A phenylalanine sits in a loop on the surface of a bacterial thioredoxin-dependent peroxiredoxin, an enzyme that reduces peroxides. Around this ring lies a mixed site of other aromatic side chains, serines and charges of both signs, where a 65-residue minibinder is modelled. Every structure and effect on binding described here is a computed prediction, with nothing measured.

The target sequence is: MTPETVRPPAVGTIAPDFTLQSTIGEPVTLSSFRGYTNVLVAFFPLAFSSTCTAELCDMGTEFDQFVGRGAKLLPVSVDSTYSLVEYKKKYNMPFEMLSDFKREASRAYGVLIEDRFYSNRAYFLVDKNGIVRWSHIEDNPGVKRGNRELLVAIDGLE

The starting binder is: DAEDELLEELVEWFEYILQRDDEEEDEDFEQRLEFLEEVVDDPEAKELIEEMLKIIEIRKERRQQ

A model of the two together, with the target as the first chain:
Amino acid sequence: MTPETVRPPAVGTIAPDFTLQSTIGEPVTLSSFRGYTNVLVAFFPLAFSSTCTAELCDMGTEFDQFVGRGAKLLPVSVDSTYSLVEYKKKYNMPFEMLSDFKREASRAYGVLIEDRFYSNRAYFLVDKNGIVRWSHIEDNPGVKRGNRELLVAIDGLE
Amino acid sequence: DAEDELLEELVEWFEYILQRDDEEEDEDFEQRLEFLEEVVDDPEAKELIEEMLKIIEIRKERRQQ
Repeated sequence: MTPETVRPPAVGTIAPDFTLQSTIGEPVTLSSFRGYTNVLVAFFPLAFSSTCTAELCDMGTEFDQFVGRGAKLLPVSVDSTYSLVEYKKKYNMPFEMLSDFKREASRAYGVLIEDRFYSNRAYFLVDKNGIVRWSHIEDNPGVKRGNRELLVAIDGLE
Repeated sequence: DAEDELLEELVEWFEYILQRDDEEEDEDFEQRLEFLEEVVDDPEAKELIEEMLKIIEIRKERRQQ
């Protein structure tokens, strides 16, 4: 029996809220950024995989470009907080990562790959009002998005 | 406890991987295990990781036959 599929939030709708443990040791709530900053929520399949590591390291290399555009980068995966803390240390990643260990955010965003129990690679740009302004979900977890496309989406917010 | 969650995570993924017999997933999980073995302090976690690595190696050898 296949559970009903949750559809990803459409552009123009309120992004589903979440509170997730983070690599800094404090929980992060998406709605806490309302009024303060735009947020790029970046779901990725699994820490330590070669594809995920390449993507996240590219984001880390250009981290100042995201900050300079006033965007908070929040990578999210189903990995435990322990694994994400060690992953961040190993690759010197400058951003916090969020642990969706219970798969609640991945399900709410319709990006959980149910038979693999991890998230597809997907991006949701959430503005200061909590509204999804741009999104992209890859056809499969082996496809990654270049930073330039993410930065262009952020520039579209003004 | 943070290391208790890690053990739960590793067991869950190990069981998942054993059922799927996917070469790329095995290689990715092996990389995770090799790194985590280096950084974990808990002897129980180290021992579990070592056993998982042995089983993955056996499966890799079978694929080459």

The ring is the target's Phe48, and the binder's second helix lies across it, continuing toward the target's Glu86 and Lys90. The first helix runs from the target's Tyr82, past Ser80 and Phe101, to Phe117. Each variant is compared with the parent, meaning the best design so far, which at first is the starting binder.

L6Y changes a leucine in the binder's first helix that rests against the target's Tyr82. The variant ranks far worse, and no reliable binding arrangement emerges for it. Tyrosine is longer and more rigid than leucine, so a plausible inference is that a second ring does not fit here.

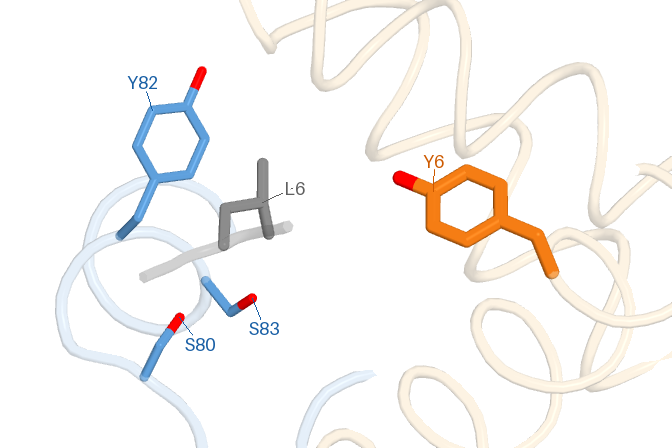
L6Y laid onto the parent's pose near the target's Ser80, Tyr82 and Ser83, with the old side chain gray, the new one orange and target residues blue. Each close-up shows one of several predicted models, with close polar atoms joined by dashes; a bond that most other predictions lack is treated as absent in the text.

E9Q alters the binder's Glu9, which hydrogen bonds to the target's Ser80 and Ser83, touches Phe101, and sits near the like charge of Asp79. This variant ranks far worse, with its placement on the target uncertain. Glutamine keeps the shape and removes the apparent repulsion, but a neutral amide accepts hydrogen bonds less strongly than a carboxylate. The serine bonds probably matter more than the nearby charge.

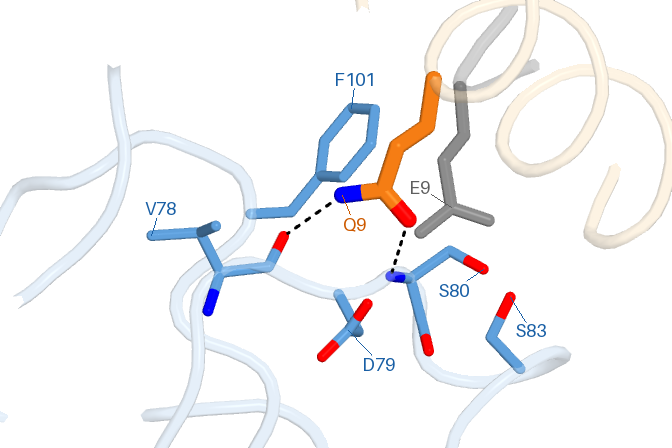
E9Q beside the target's Asp79, Ser80, Ser83 and Phe101.

L6A/E9P replaces both the leucine against the target's Tyr82 and the glutamate bonded to its serines. Together they rank far worse and yield no dependable model of the complex. Alanine offers less surface, while proline loses the carboxylate and tends to disrupt a helix. Either could be responsible.

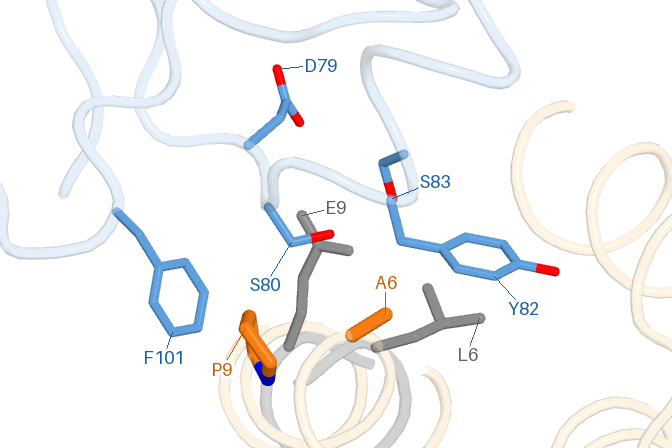
L6A/E9P laid onto the parent's pose, by the target's Asp79, Ser80, Tyr82, Ser83 and Phe101.

R32K moves to the binder's second helix, where Arg32 lies against the target's Phe48, forms a salt bridge with Asp79 and hydrogen bonds to the backbone of Ala47. The variant ranks better and becomes the parent. Lys32 gives up the backbone bond but keeps the ring contact and salt bridge, and also touches Leu46. Elsewhere, the binder's Glu5 gains contacts with the target's Ser80 and Thr81, and Glu12 with Phe117, while Leu36 leaves Glu86. The slimmer positive side chain may let both helices settle more comfortably.

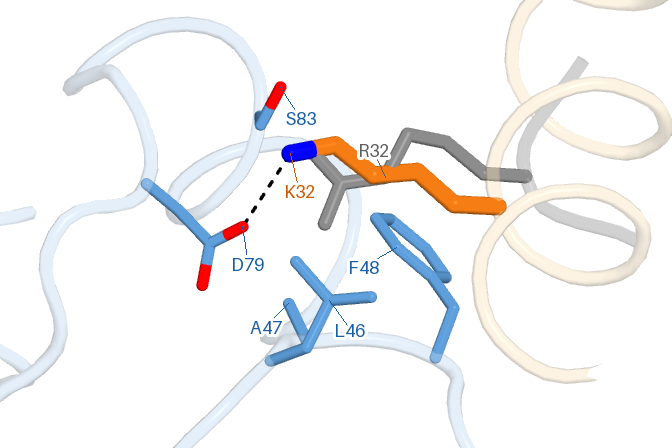
R32K among the target's Leu46, Ala47, Phe48, Asp79 and Ser83.

L36H changes the binder's Leu36, which in this parent leans on the target's Tyr82. The result ranks far worse, and the prediction cannot place the binder convincingly. A polar imidazole is probably a poor substitute for a hydrocarbon side chain against that ring.

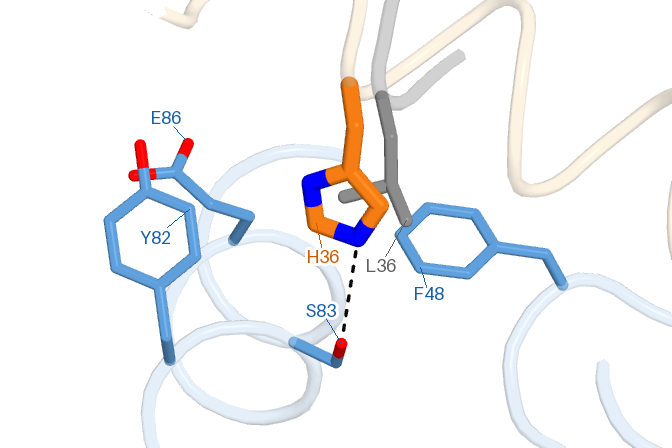
L36H near the target's Phe48, Tyr82, Ser83 and Glu86.

V11E changes a valine in the binder's first helix that has no lasting contact with the target. It ranks far better, giving a new parent, R32K/V11E. Glu11 stays clear of the target too, and the neighbouring Glu12 loses its contact with the target's Phe117, so the contacts do not explain the gain. Glutamate favours a helix more than valine does, which might help the binder hold its shape.

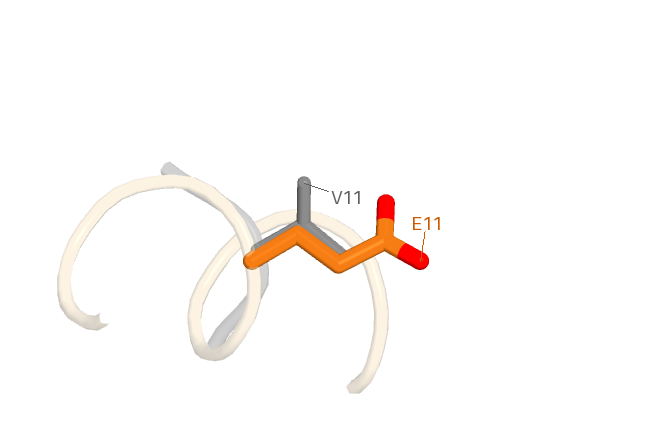
V11E, with no target residue close enough to be drawn.

Y16D replaces the binder's Tyr16, which lies along the target's Arg116 and Phe117. This change ranks far worse and leaves the binding position unresolved. Aspartate might seem a natural partner for arginine, but it is short and unfavourable in a helix, and it presumably cannot replace the broad surface of a ring.

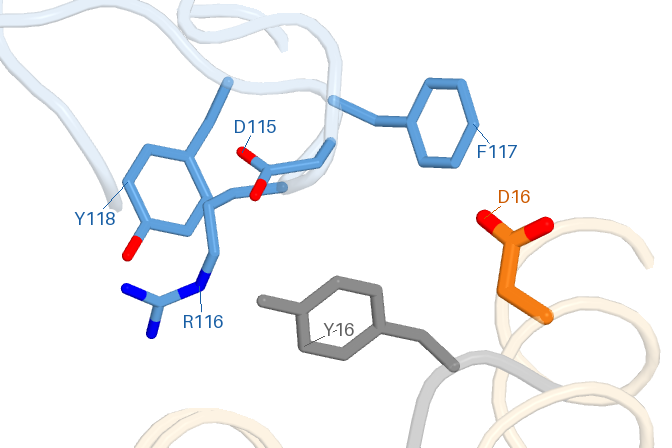
Y16D beside the target's Asp115, Arg116, Phe117 and Tyr118.

F35Q changes the binder's Phe35, which touches the target's Phe48, Glu86 and Lys90. The variant ranks worse. The binder adopts a different pose, in which Gln35 makes no consistent contact with the target. A long side chain with a polar tip may do too little to hold this part of the helix in place.

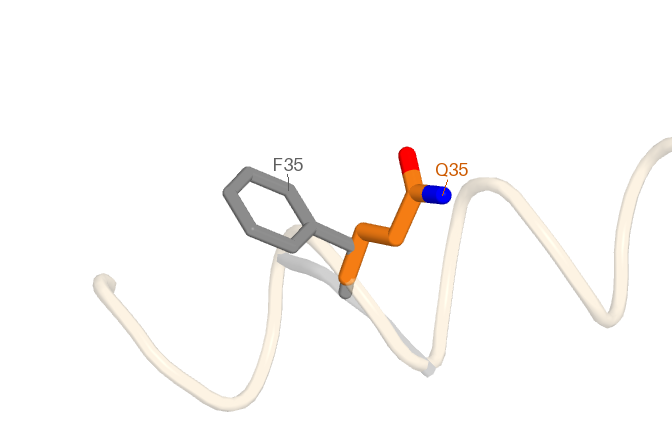
F35Q with the old binder laid onto the new pose, and no target residue near enough to be drawn.

E25K reverses the charge of the binder's Glu25, which in the parent forms a salt bridge with the target's Arg116 and a hydrogen bond with Tyr118. It ranks far worse. Lys25 still touches Tyr118, but both polar interactions are gone. The likely lesson is that this edge of the site needs an acid to answer the arginine.

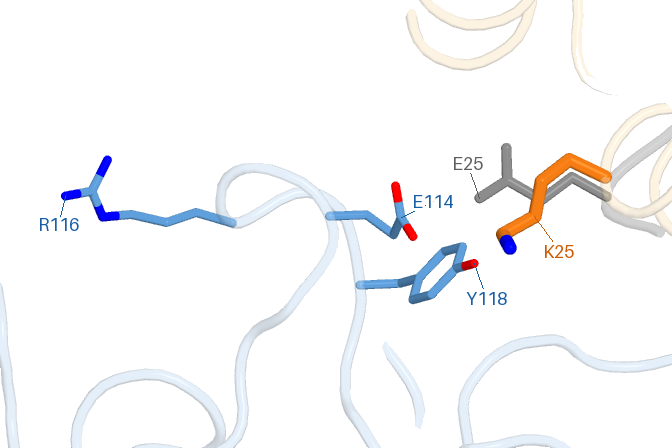
E25K near the target's Glu114, Arg116 and Tyr118.

D28G removes the side chain of the binder's Asp28, which rests on the target's Ser49. The variant ranks about the same, so the parent stays. Gly28 only grazes Ser49, and the binder's Trp13 loses contact with the target's Val78. The aspartate seems to contribute little on balance.

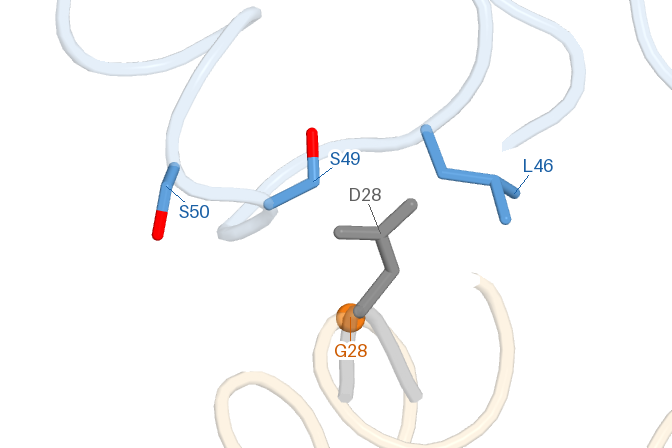
D28G by the target's Leu46, Ser49 and Ser50.

E5H/F35W changes a residue in each binder helix. Glu5 touches the target's Ser80 and Phe101 and hydrogen bonds to Thr81, while Phe35 meets Phe48, Glu86 and Lys90. The pair ranks far worse, without a trustworthy bound structure. Histidine may break the bonds to Thr81, or tryptophan may be too bulky, and this variant cannot separate the two.

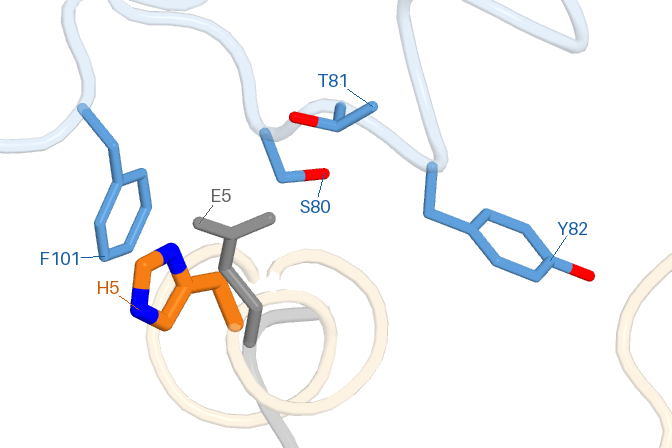
E5H beside the target's Ser80, Thr81, Tyr82 and Phe101.

Q31R/K32Y changes neighbours in the binder's second helix. Gln31 hydrogen bonds to the target's Ser50, and Lys32 lies against Phe48 while pairing with Asp79. This combination ranks far worse, and no settled pose is found. Tyrosine cannot form the salt bridge and arginine could disturb the bonds to Ser50, so this result alone does not assign the blame.

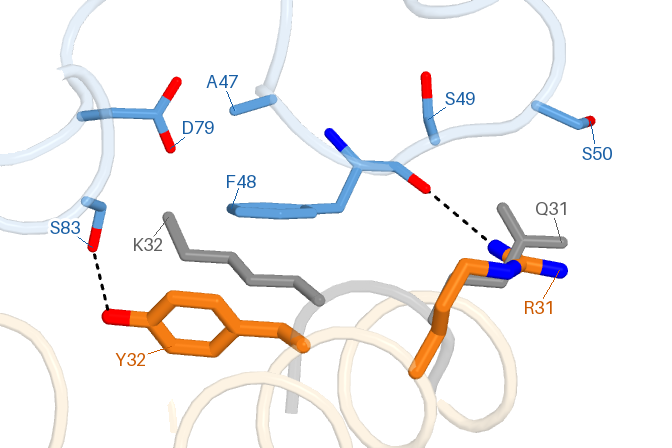
Q31R/K32Y near the target's Ala47, Phe48, Ser49, Ser50 and Asp79.

W13Y swaps one aromatic residue for another at the binder's Trp13, which sits against the target's Leu46, Val78 and Tyr118. The swap ranks far worse. Tyr13 keeps Leu46 and Tyr118 but trades Val78 for Phe117. The binder's Arg20 gains a hydrogen bond to the backbone of the target's Asp115, yet Glu5 loses its bonds to Thr81 and Glu12 its salt bridge with Arg103. Losses so far apart suggest that the larger indole sets the position of the whole first helix.

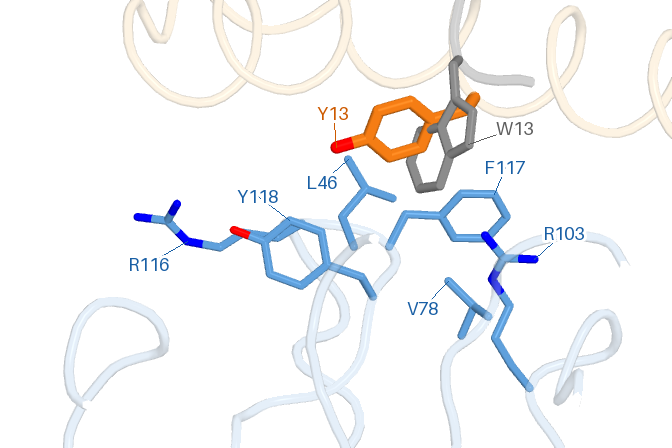
W13Y among the target's Leu46, Val78, Arg103, Phe117 and Tyr118.

Q31R, by itself, replaces the binder glutamine that hydrogen bonds to the target's Ser50. It ranks better and joins R32K and V11E in the parent. Arg31 loses those bonds and only brushes Phe48 and Ser50, so its contacts offer no clear reason for the gain. Since Q31R/K32Y was made from the same parent, this result does point to K32Y as the harmful change in that pair.

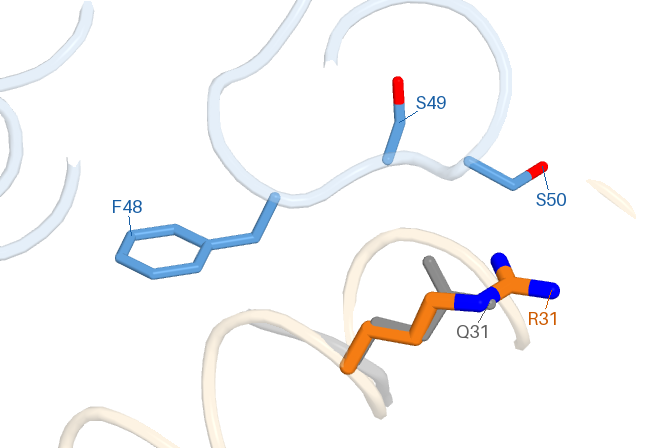
Q31R beside the target's Phe48, Ser49 and Ser50.

E12H changes the binder's Glu12, the salt bridge partner of the target's Arg103. The ranking is essentially unchanged, and the change is not kept. His12 hydrogen bonds to Arg103 and touches Phe117. Either these contacts make up for the lost charge pair, or that pair is worth little.

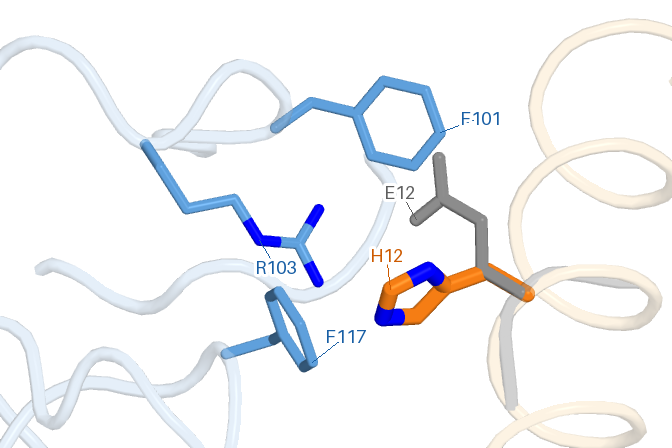
E12H near the target's Phe101, Arg103 and Phe117.

K32H puts histidine in place of the binder lysine that touches the target's Phe48 and pairs with Asp79. The variant ranks far worse. His32 still meets Phe48 and now contacts Ala47, hydrogen bonding to its backbone, but the salt bridge disappears. The binder's Trp13 also loses the target's Leu46 and Val78, and Glu9 draws away from Asp79. Taken with arginine, lysine and tyrosine here, this suggests a need for a flexible positive side chain, which mostly neutral histidine cannot meet.

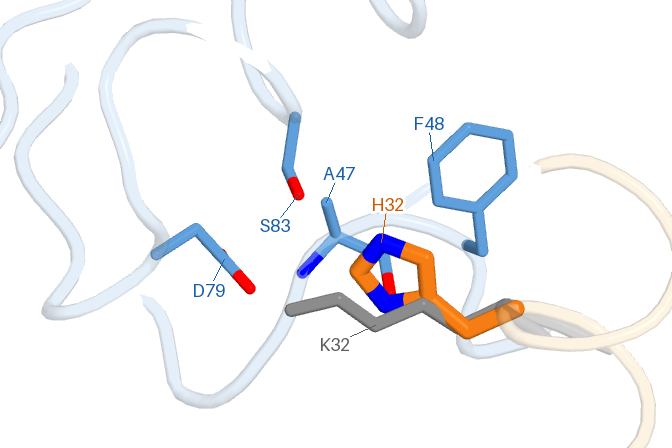
K32H by the target's Ala47, Phe48, Asp79 and Ser83.

D28G/F35T shrinks the binder's Asp28, against the target's Ser49, and Phe35, against Phe48, Glu86 and Lys90. The pair ranks better, and both changes enter the parent. Gly28 skims Phe48 and Ser49, while Thr35 keeps Phe48 and Lys90. The binder's Arg31 gains a hydrogen bond to the backbone of Phe48 and Leu36 regains Glu86, although Glu5 loses a bond to Thr81 and Trp13 leaves Val78.

Smaller side chains may let the second helix sit closer, with threonine's methyl group preserving a contact that glutamine did not. D28G alone made no difference in an earlier parent, but F35T is never tested alone, so the credit belongs to the pair.

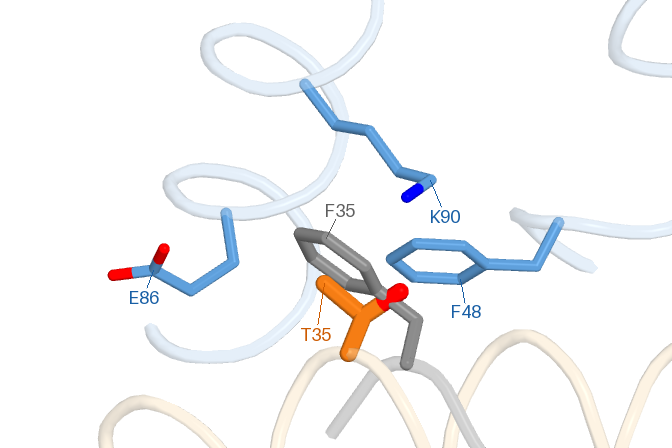
F35T beside the target's Phe48, Glu86 and Lys90.

E12K reverses the charge of the binder glutamate paired with the target's Arg103. This variant ranks worse. Lys12 still lies against the arginine, but the two positive charges are now close together, and their repulsion is the likely cost.

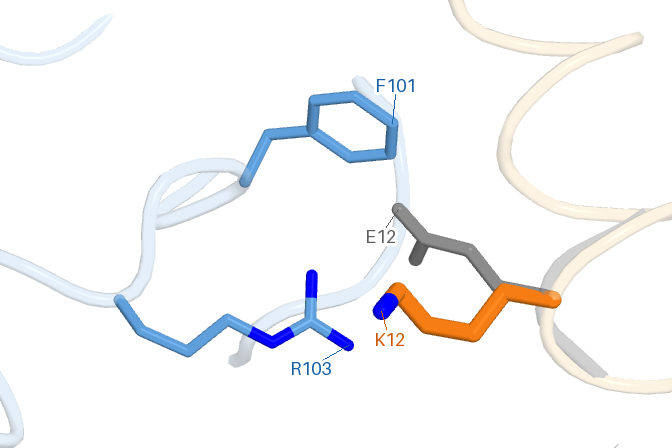
E12K near the target's Phe101 and Arg103.

E12M gives the binder a neutral, flexible side chain in place of that same partner of the target's Arg103. It ranks level with the parent and is not carried forward. Met12 rests along the arginine without a salt bridge. With histidine also tolerated and lysine penalised, avoiding a positive charge here appears to matter more than supplying a negative one.

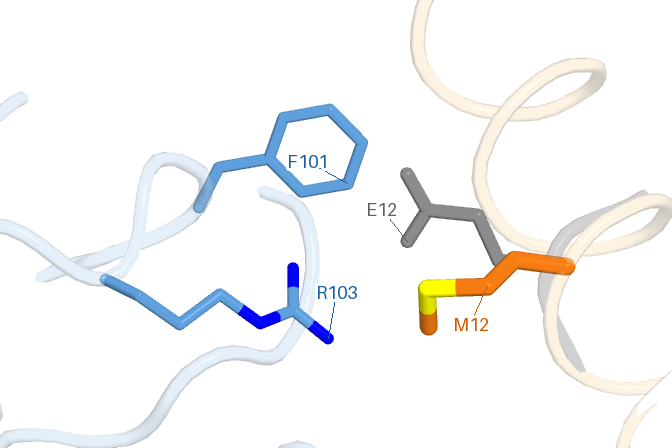
E12M by the target's Phe101 and Arg103.

The best design overall is V11E/D28G/Q31R/R32K/F35T. It ranks far better than the starting binder, and its interface is predicted with confidence.

Its sequence is: DAEDELLEELEEWFEYILQRDDEEEDEGFERKLETLEEVVDDPEAKELIEEMLKIIEIRKERRQQ

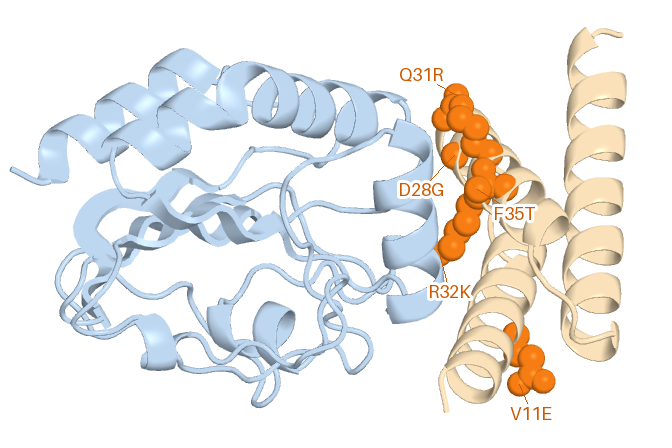
The whole final complex, with the target pale blue, the binder pale orange and side chains that differ from the start as orange spheres.

Along the binder's first helix, the predictions favour leucine at position 6 against the target's Tyr82, glutamate at 9 for Ser80 and Ser83, tryptophan at 13 against Leu46, and tyrosine at 16 along Arg116 and Phe117. Even the similar-looking substitutes at 9 and 13 fare badly. Position 12, facing the target's Arg103, accepts an acidic or neutral side chain. Away from the interface, glutamate is preferred to valine at 11.

Along the second helix, they favour an acid at 25 for the target's Arg116 and Tyr118, a flexible positive residue at 32, preferably lysine, for Phe48 and Asp79, and leucine at 36 against Tyr82. Around the target's Phe48, the preferred arrangement is arginine at 31 with the small pair of glycine at 28 and threonine at 35.

The predictions argue against positive charge at binder positions 12 and 25, a ring at 6, 32 or 36, a smaller side chain at 13 or 16, glutamine at 35, and loss of the carboxylate at 9.